# Nanobody mutations against a recombinase catalytic domain-containing protein

The target was a resolvase/invertase-type recombinase catalytic domain-containing protein from Erysipelotrichales.

Target sequence: MKNSLKVWIHCRVSNEHERYLLNYQKKKLLHLVNHSNLRVIGISSEVSKGTNPHSREISTMKTYAKRKEIDAILVYDPTRILVYDDMFAEFKMYCEMNDVVVISLQEIETSFQSFMLSK

Starting nanobody, numbered sequentially along the chain: QVQLVESGGGLVQAGGSLRLSCAASRRIASILVMAWFRQAPGKEREFVAKINILFGDTTYGDSVKGRFTISRDKGKNTVYLQMDSLKPEDTAVYYCAAGRRDVSYGGDKLTIYWGQGTQVTVSS

Computed backbone of the complex, before any changes:
Amino acid sequence: MKNSLKVWIHCRVSNEHERYLLNYQKKKLLHLVNHSNLRVIGISSEVSKGTNPHSREISTMKTYAKRKEIDAILVYDPTRILVYDDMFAEFKMYCEMNDVVVISLQEIETSFQSFMLSK
Amino acid sequence: QVQLVESGGGLVQAGGSLRLSCAASRRIASILVMAWFRQAPGKEREFVAKINILFGDTTYGDSVKGRFTISRDKGKNTVYLQMDSLKPEDTAVYYCAAGRRDVSYGGDKLTIYWGQGTQVTVSS
């Protein structure tokens, strides 16, 4: 009945010493989502260097975006997707060509708060 | 290319209500913020209200706080402005605006798209 926006949550840390931070990222993102009228379609987590644009998790998110099964991918910060700016930009562009926004907690606050400024 | 279409403007007596609508030409996920601004003759354009499309957070201009309510149609890039307790000072052309995320790195920048405006006139 409700036409809620559909979101994917992705978490990543660079090494096993940081694995406990996967739950921290997930909890922060779920807290935000649970106080909003959003529908969580999936949650992915990985321990990796964040340098493989063809990882299973990246490929899965691209598939959901292409099939129009999600509206947004939420991350703690952009490096949770891919650590190199050019690789992240390609991922973001692929998702946006499929009408899926990739957005971090920081971007949500910054974009909304600063919007009044313009011309 | 984003086209914004406002509707719902008109003439109303002071104390009355109007509801404005603004729809984007199609659903665009990268529109992160939508807002209303207004401009009365001889005055600078004034911020009225904005809403975070994904999360629903809102902010209002001081002159309309408590009287106007911005809301969104979930899952679409359509927003509404419910205007209650209207005053002659609310007379203006009301413009819809949308902030679309730039595809550049970082995502901090928004490209702003404007509608053509709808006239609201409040008679005393």

All structures and changes in binding described here were computed, not measured.

## A29L + L32M + G99A + L110F

The first variant enlarged four binder residues in CDR1 and CDR3. Their original contacts were unknown, because the starting design could not be placed reliably on the target. The predicted effect was weaker binding. The variant had no reliable placement either, and the start remained the working design.

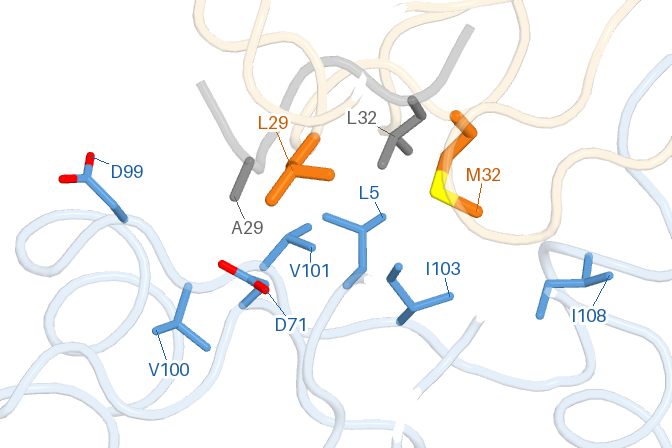
Binder mutations A29L and L32M, with old side chains in gray, new ones in orange, and target residues including L5, D71 and I103 in blue. Only one of the repeated predictions is pictured each time, with dashes for its possible hydrogen bonds; a bond that most other predictions lack is treated as absent in the text.

## I53Y + F55Y + T59Q

Two tyrosines and a glutamine replaced CDR2 residues with no known partners. In a word, the prediction was worse. The binding mode stayed uncertain, so no contacts explained the loss.

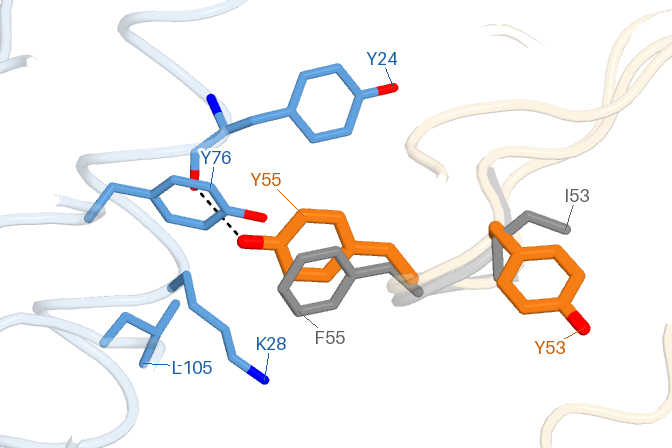
F55Y and I53Y with target Y24, K28, Y76 and L105, the old binder overlaid on the new pose.

## F55L + D102R

This variant shrank binder F55 and reversed the charge of D102, neither of which had established contacts. Against the working design, predicted binding was weaker. No dependable structure emerged, and the pair was dropped.

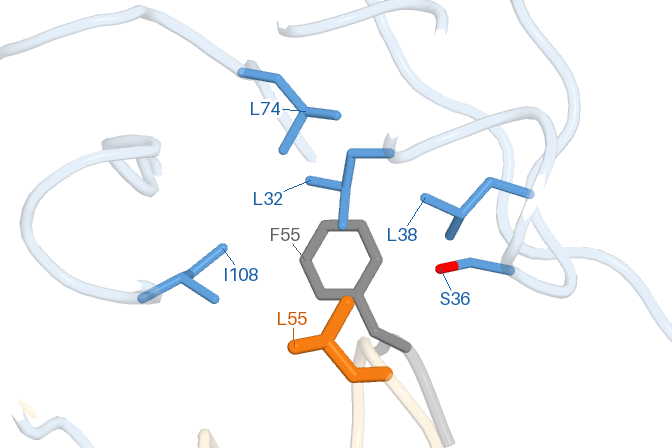
F55L with target L32, S36, L38, L74 and I108.

## R27F + Y105Q

CDR1 gained an aromatic ring and CDR3 lost one, again at positions without known partners. With both introduced, the modelled complex was about as tight as before. Binder F27 rested against target L5, while Q105 made no lasting contact. The working design was unchanged.

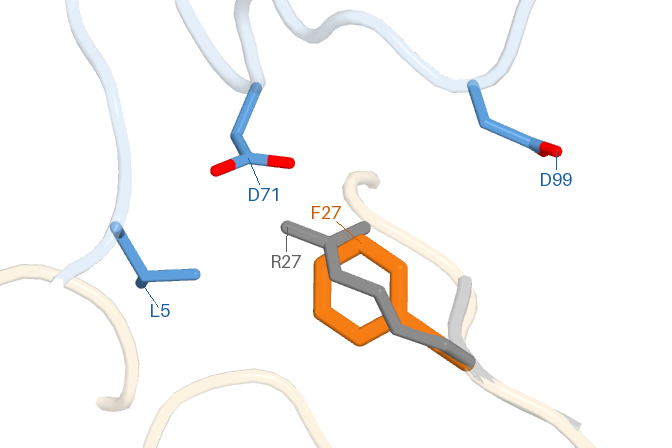
R27F with target L5, D71 and D99.

## S30N + L54V

Binder S30 became a larger polar residue and L54 a shorter hydrophobic one; neither had been located on the target. Per the model, the pair lowered affinity. The pose remained too uncertain to suggest why.

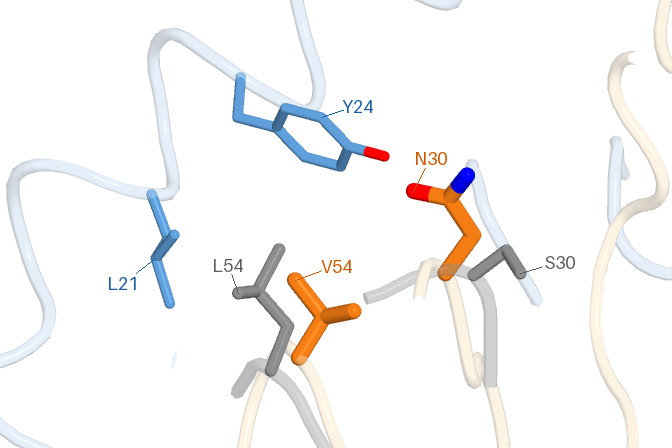
L54V and S30N with target L21 and Y24, the old binder overlaid on the new pose.

## F55Y + I112V

Binder F55 gained a hydroxyl and I112 lost a methyl group, both at sites with undefined contacts. The computed verdict was destabilizing for binding, with no trustworthy interface to interpret.

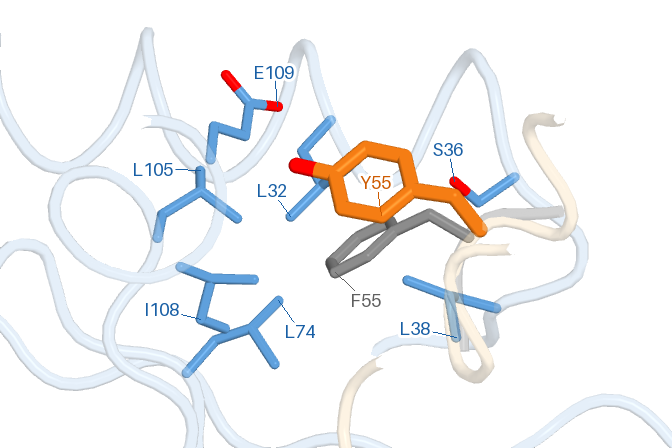
F55Y with target residues including L32, L38, I108 and E109.

## F55L + D57P + G99L + R101K

Two CDR2 and two CDR3 residues changed in the still unplaced starting design. The predicted effect was much stronger binding, and this variant became the working design.

The binder now had a defined pose. Its L55 lay against target L32, S36 and I108, its L99 met target S111 and F115, and its P57 grazed target F112. Binder K101 formed a salt bridge with target E107 and a hydrogen bond to the backbone of target V102. Leucine in place of glycine plausibly added hydrophobic burial, and proline may have stiffened CDR2. No mutation could be credited alone, and F55L had already appeared in a losing pair.

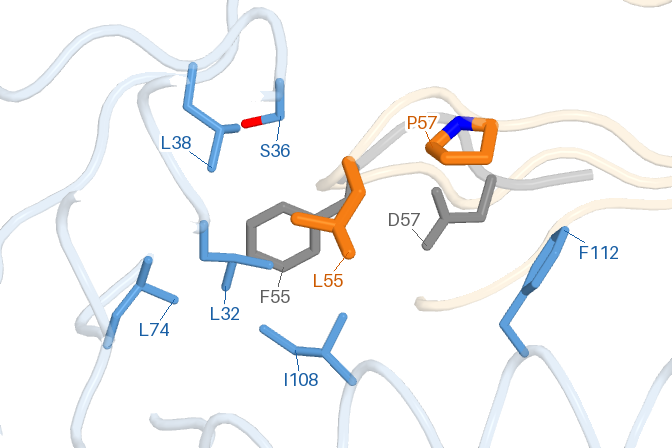
F55L and D57P with target residues including L32, S36, I108 and F112.

## R27Y + K50Y + L54H

Binder R27 had touched target D99, and L54 had met target L5 and I108. Binder K50 had hydrogen-bonded to the backbone of target F112 and leaned on F112 and M116. In short, the prediction was far worse. The defined pose disappeared, perhaps because tyrosine could not reproduce the lysine's hydrogen bond, or because histidine was too polar for its hydrophobic neighbors.

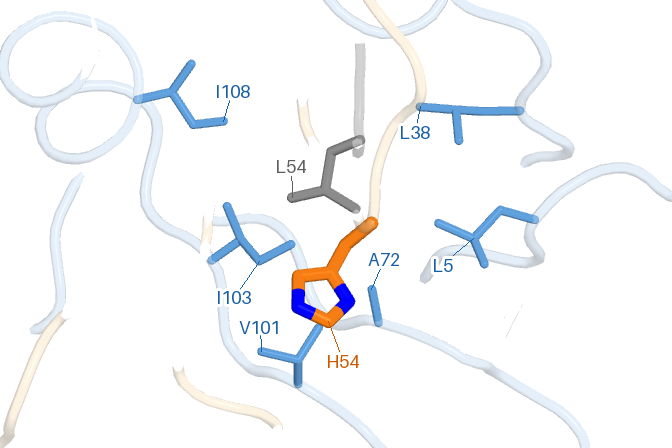
L54H with target residues including L5, L38, I103 and I108.

## R27I + V33I

Isoleucine replaced binder R27, beside target D99, and binder V33, which sat against target F112 and F115. Compared with the working design, predicted binding was far weaker. The variant could not be placed reliably. An extra methyl group may have crowded the phenylalanines, or losing a positive charge near aspartate may have hurt.

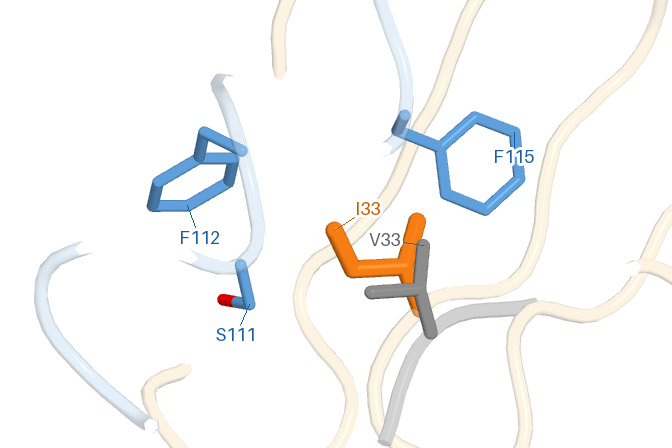
V33I with target S111, F112 and F115.

## V33L + T58I + K101W

Binder V33 had contacted target F112 and F115, T58 had brushed F112, and K101 had bonded to target E107 and the V102 backbone. With these mutations introduced, the modelled complex was much weaker and its geometry uncertain. Tryptophan cannot form a salt bridge, which offered one explanation, although a larger residue at binder position 33 was again a suspect.

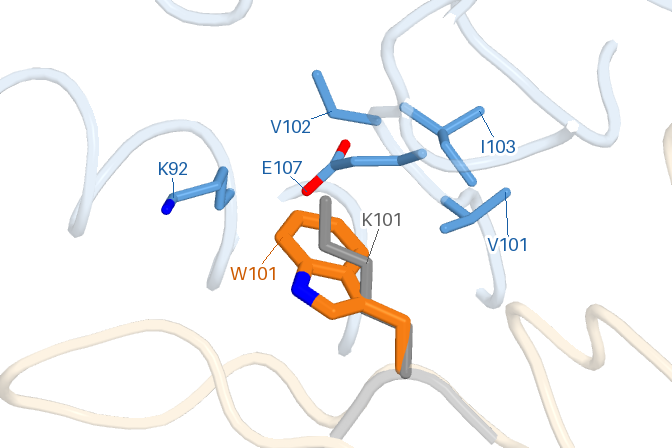
K101W with target residues including V102 and E107, the variant overlaid on the earlier design's pose.

## I53T + K101R + D102R

Binder I53 had only skimmed target L5, K101 had held target E107 and V102, and D102 had lacked a steady partner. Per the model, the combination greatly boosted affinity, and it became the working design.

Binder R101 kept the lysine's bonds and added a salt bridge to target E96, despite approaching the positive target K92. Binder T53 still skimmed L5, and R102 had no steady contact. Elsewhere, binder R27 bonded to the backbone of target D99, A29 moved from target D71 to D99 and V100, and L54 lost its packing. A more positive CDR3 may have suited the nearby glutamates, but D102R had also been in an earlier losing pair, and its contribution was not isolated.

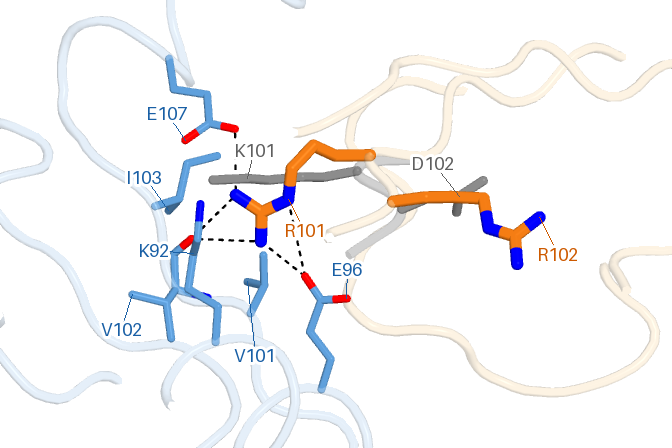
K101R and D102R with target residues including K92, E96, V102 and E107.

## I28L + R101K

Binder I28 had made no consistent contact, whereas R101 had bridged target E96 and E107. The computed verdict was stabilizing for binding, and both mutations were carried forward.

Binder L28 now touched target D99. K101 retained the bonds to target E107 and V102, giving up both the E96 bridge and the close approach to K92. Binder R27 switched its backbone hydrogen bonding to target N3 and S4, and A29 returned to target D71. The gain could have reflected better seating of CDR1, less charge repulsion, or both.

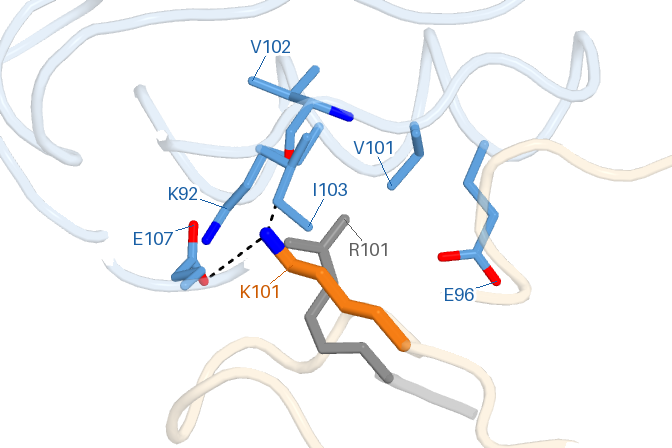
R101K with target residues including K92, E96, V102 and E107.

## V33M + L54M + V103H

Binder V33 had met target F112 and F115, and L54 was back against target I108. Binder V103 had lain along target K92, M93 and E96, its backbone hydrogen-bonded to E96. The predicted effect was much weaker binding. No clear pose survived, possibly because three fitted aliphatic side chains changed shape at once.

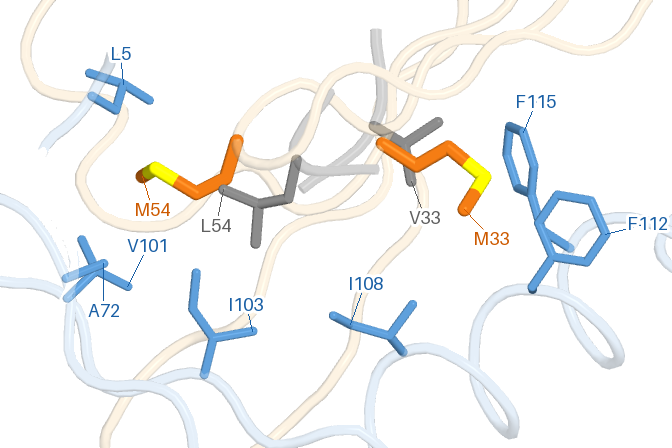
L54M and V33M with target residues including I108, F112 and F115.

## R27Y + L55W

Binder R27 had formed a salt bridge with target D71, touched L5 and bonded to the N3 and S4 backbone. Binder L55 had rested on target I108. Put briefly, the prediction was far worse, with no reliable placement. Tyrosine probably could not replace the arginine's polar network, and tryptophan may have been too bulky.

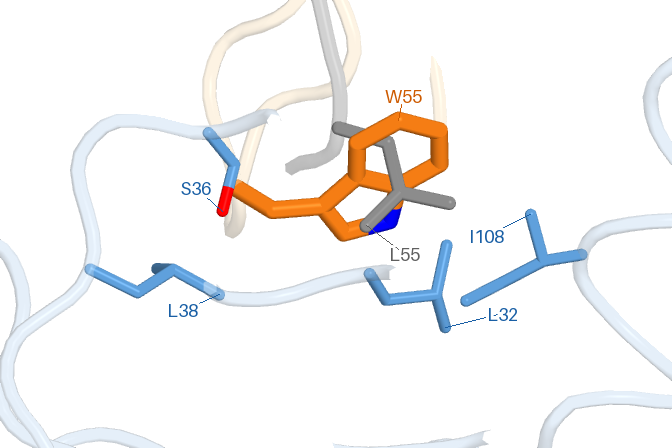
L55W with target L32, S36, L38 and I108.

## N52S + L54N + P57L

In CDR2, N52 had pressed against target F112, P57 had grazed it, and L54 had contacted target I108. Relative to the working design, predicted binding was far weaker. The pose was unresolved, but a polar amide beside I108 or the loss of proline's rigidity could have contributed.

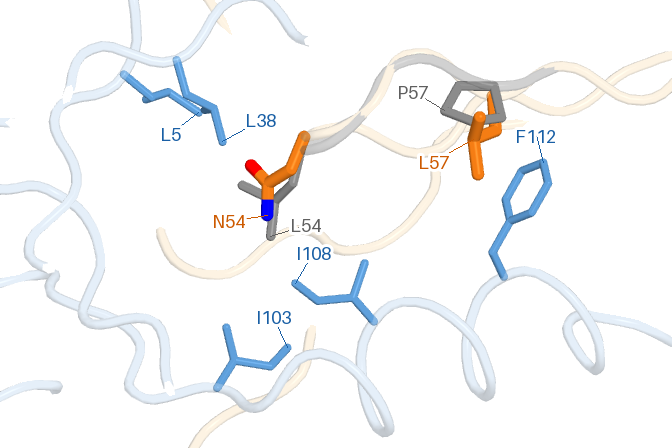
L54N and P57L with target residues including I108 and F112, the variant overlaid on the earlier design's pose.

## L54Y + R102K + S104V

Binder L54 had touched target I108, R102 by now had a salt bridge with target E96, and S104 had lightly contacted target A89. With these mutations, the modelled complex was much weaker and lacked a dependable pose. Tyrosine may have overfilled the leucine's space, or lysine may have reached E96 less well.

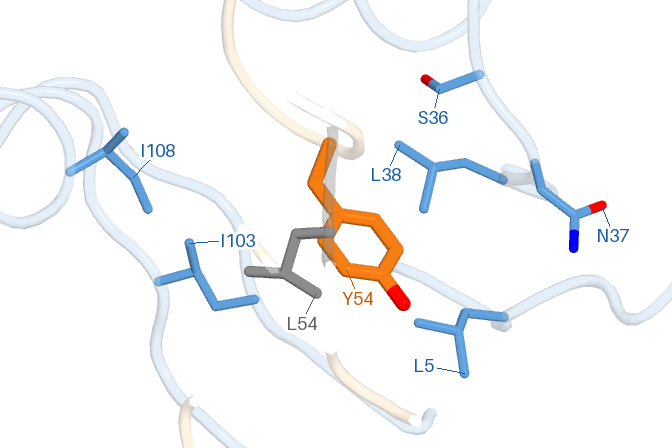
L54Y with target residues including L5, L38, I103 and I108.

## I28L + I53T + F55L + D57P + G99L + R101K + D102R

The best design carried these seven mutations and was predicted to bind far better than the start, with a confidently modelled interface.

Final sequence: QVQLVESGGGLVQAGGSLRLSCAASRRLASILVMAWFRQAPGKEREFVAKINTLLGPTTYGDSVKGRFTISRDKGKNTVYLQMDSLKPEDTAVYYCAALRKRVSYGGDKLTIYWGQGTQVTVSS

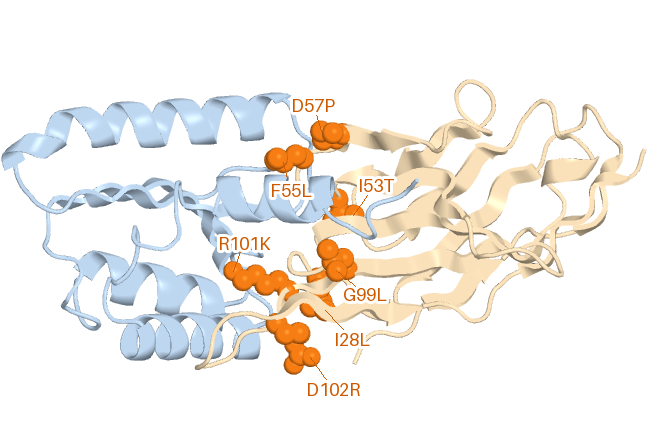
The final complex, with the target in pale blue, the binder in pale orange and side chains that differ from the start as orange spheres.

## What the predictions favored

The predictions favored hydrophobic cover for target I108, F112 and F115. Binder L54 and L55 covered I108, while binder V33, A35, F37, L99 and I112 gathered around F115. Binder K50 added a hydrogen bond to the F112 backbone, and binder V103 and Y105 lay along the target helix around M93.

Around that core, positive side chains were favored opposite the target's acids: binder R26 with D99, R27 with D71, K101 with E107 and R102 with E96. At binder position 101, both lysine and arginine reached E107 and the target V102 backbone.

The predictions argued against enlarging binder V33, replacing L54, putting tryptophan at 55 or 101, and removing the charge of R27 or K50 once the pose was established. Each of those changes came with other mutations, so these cautions remained inferences from combinations.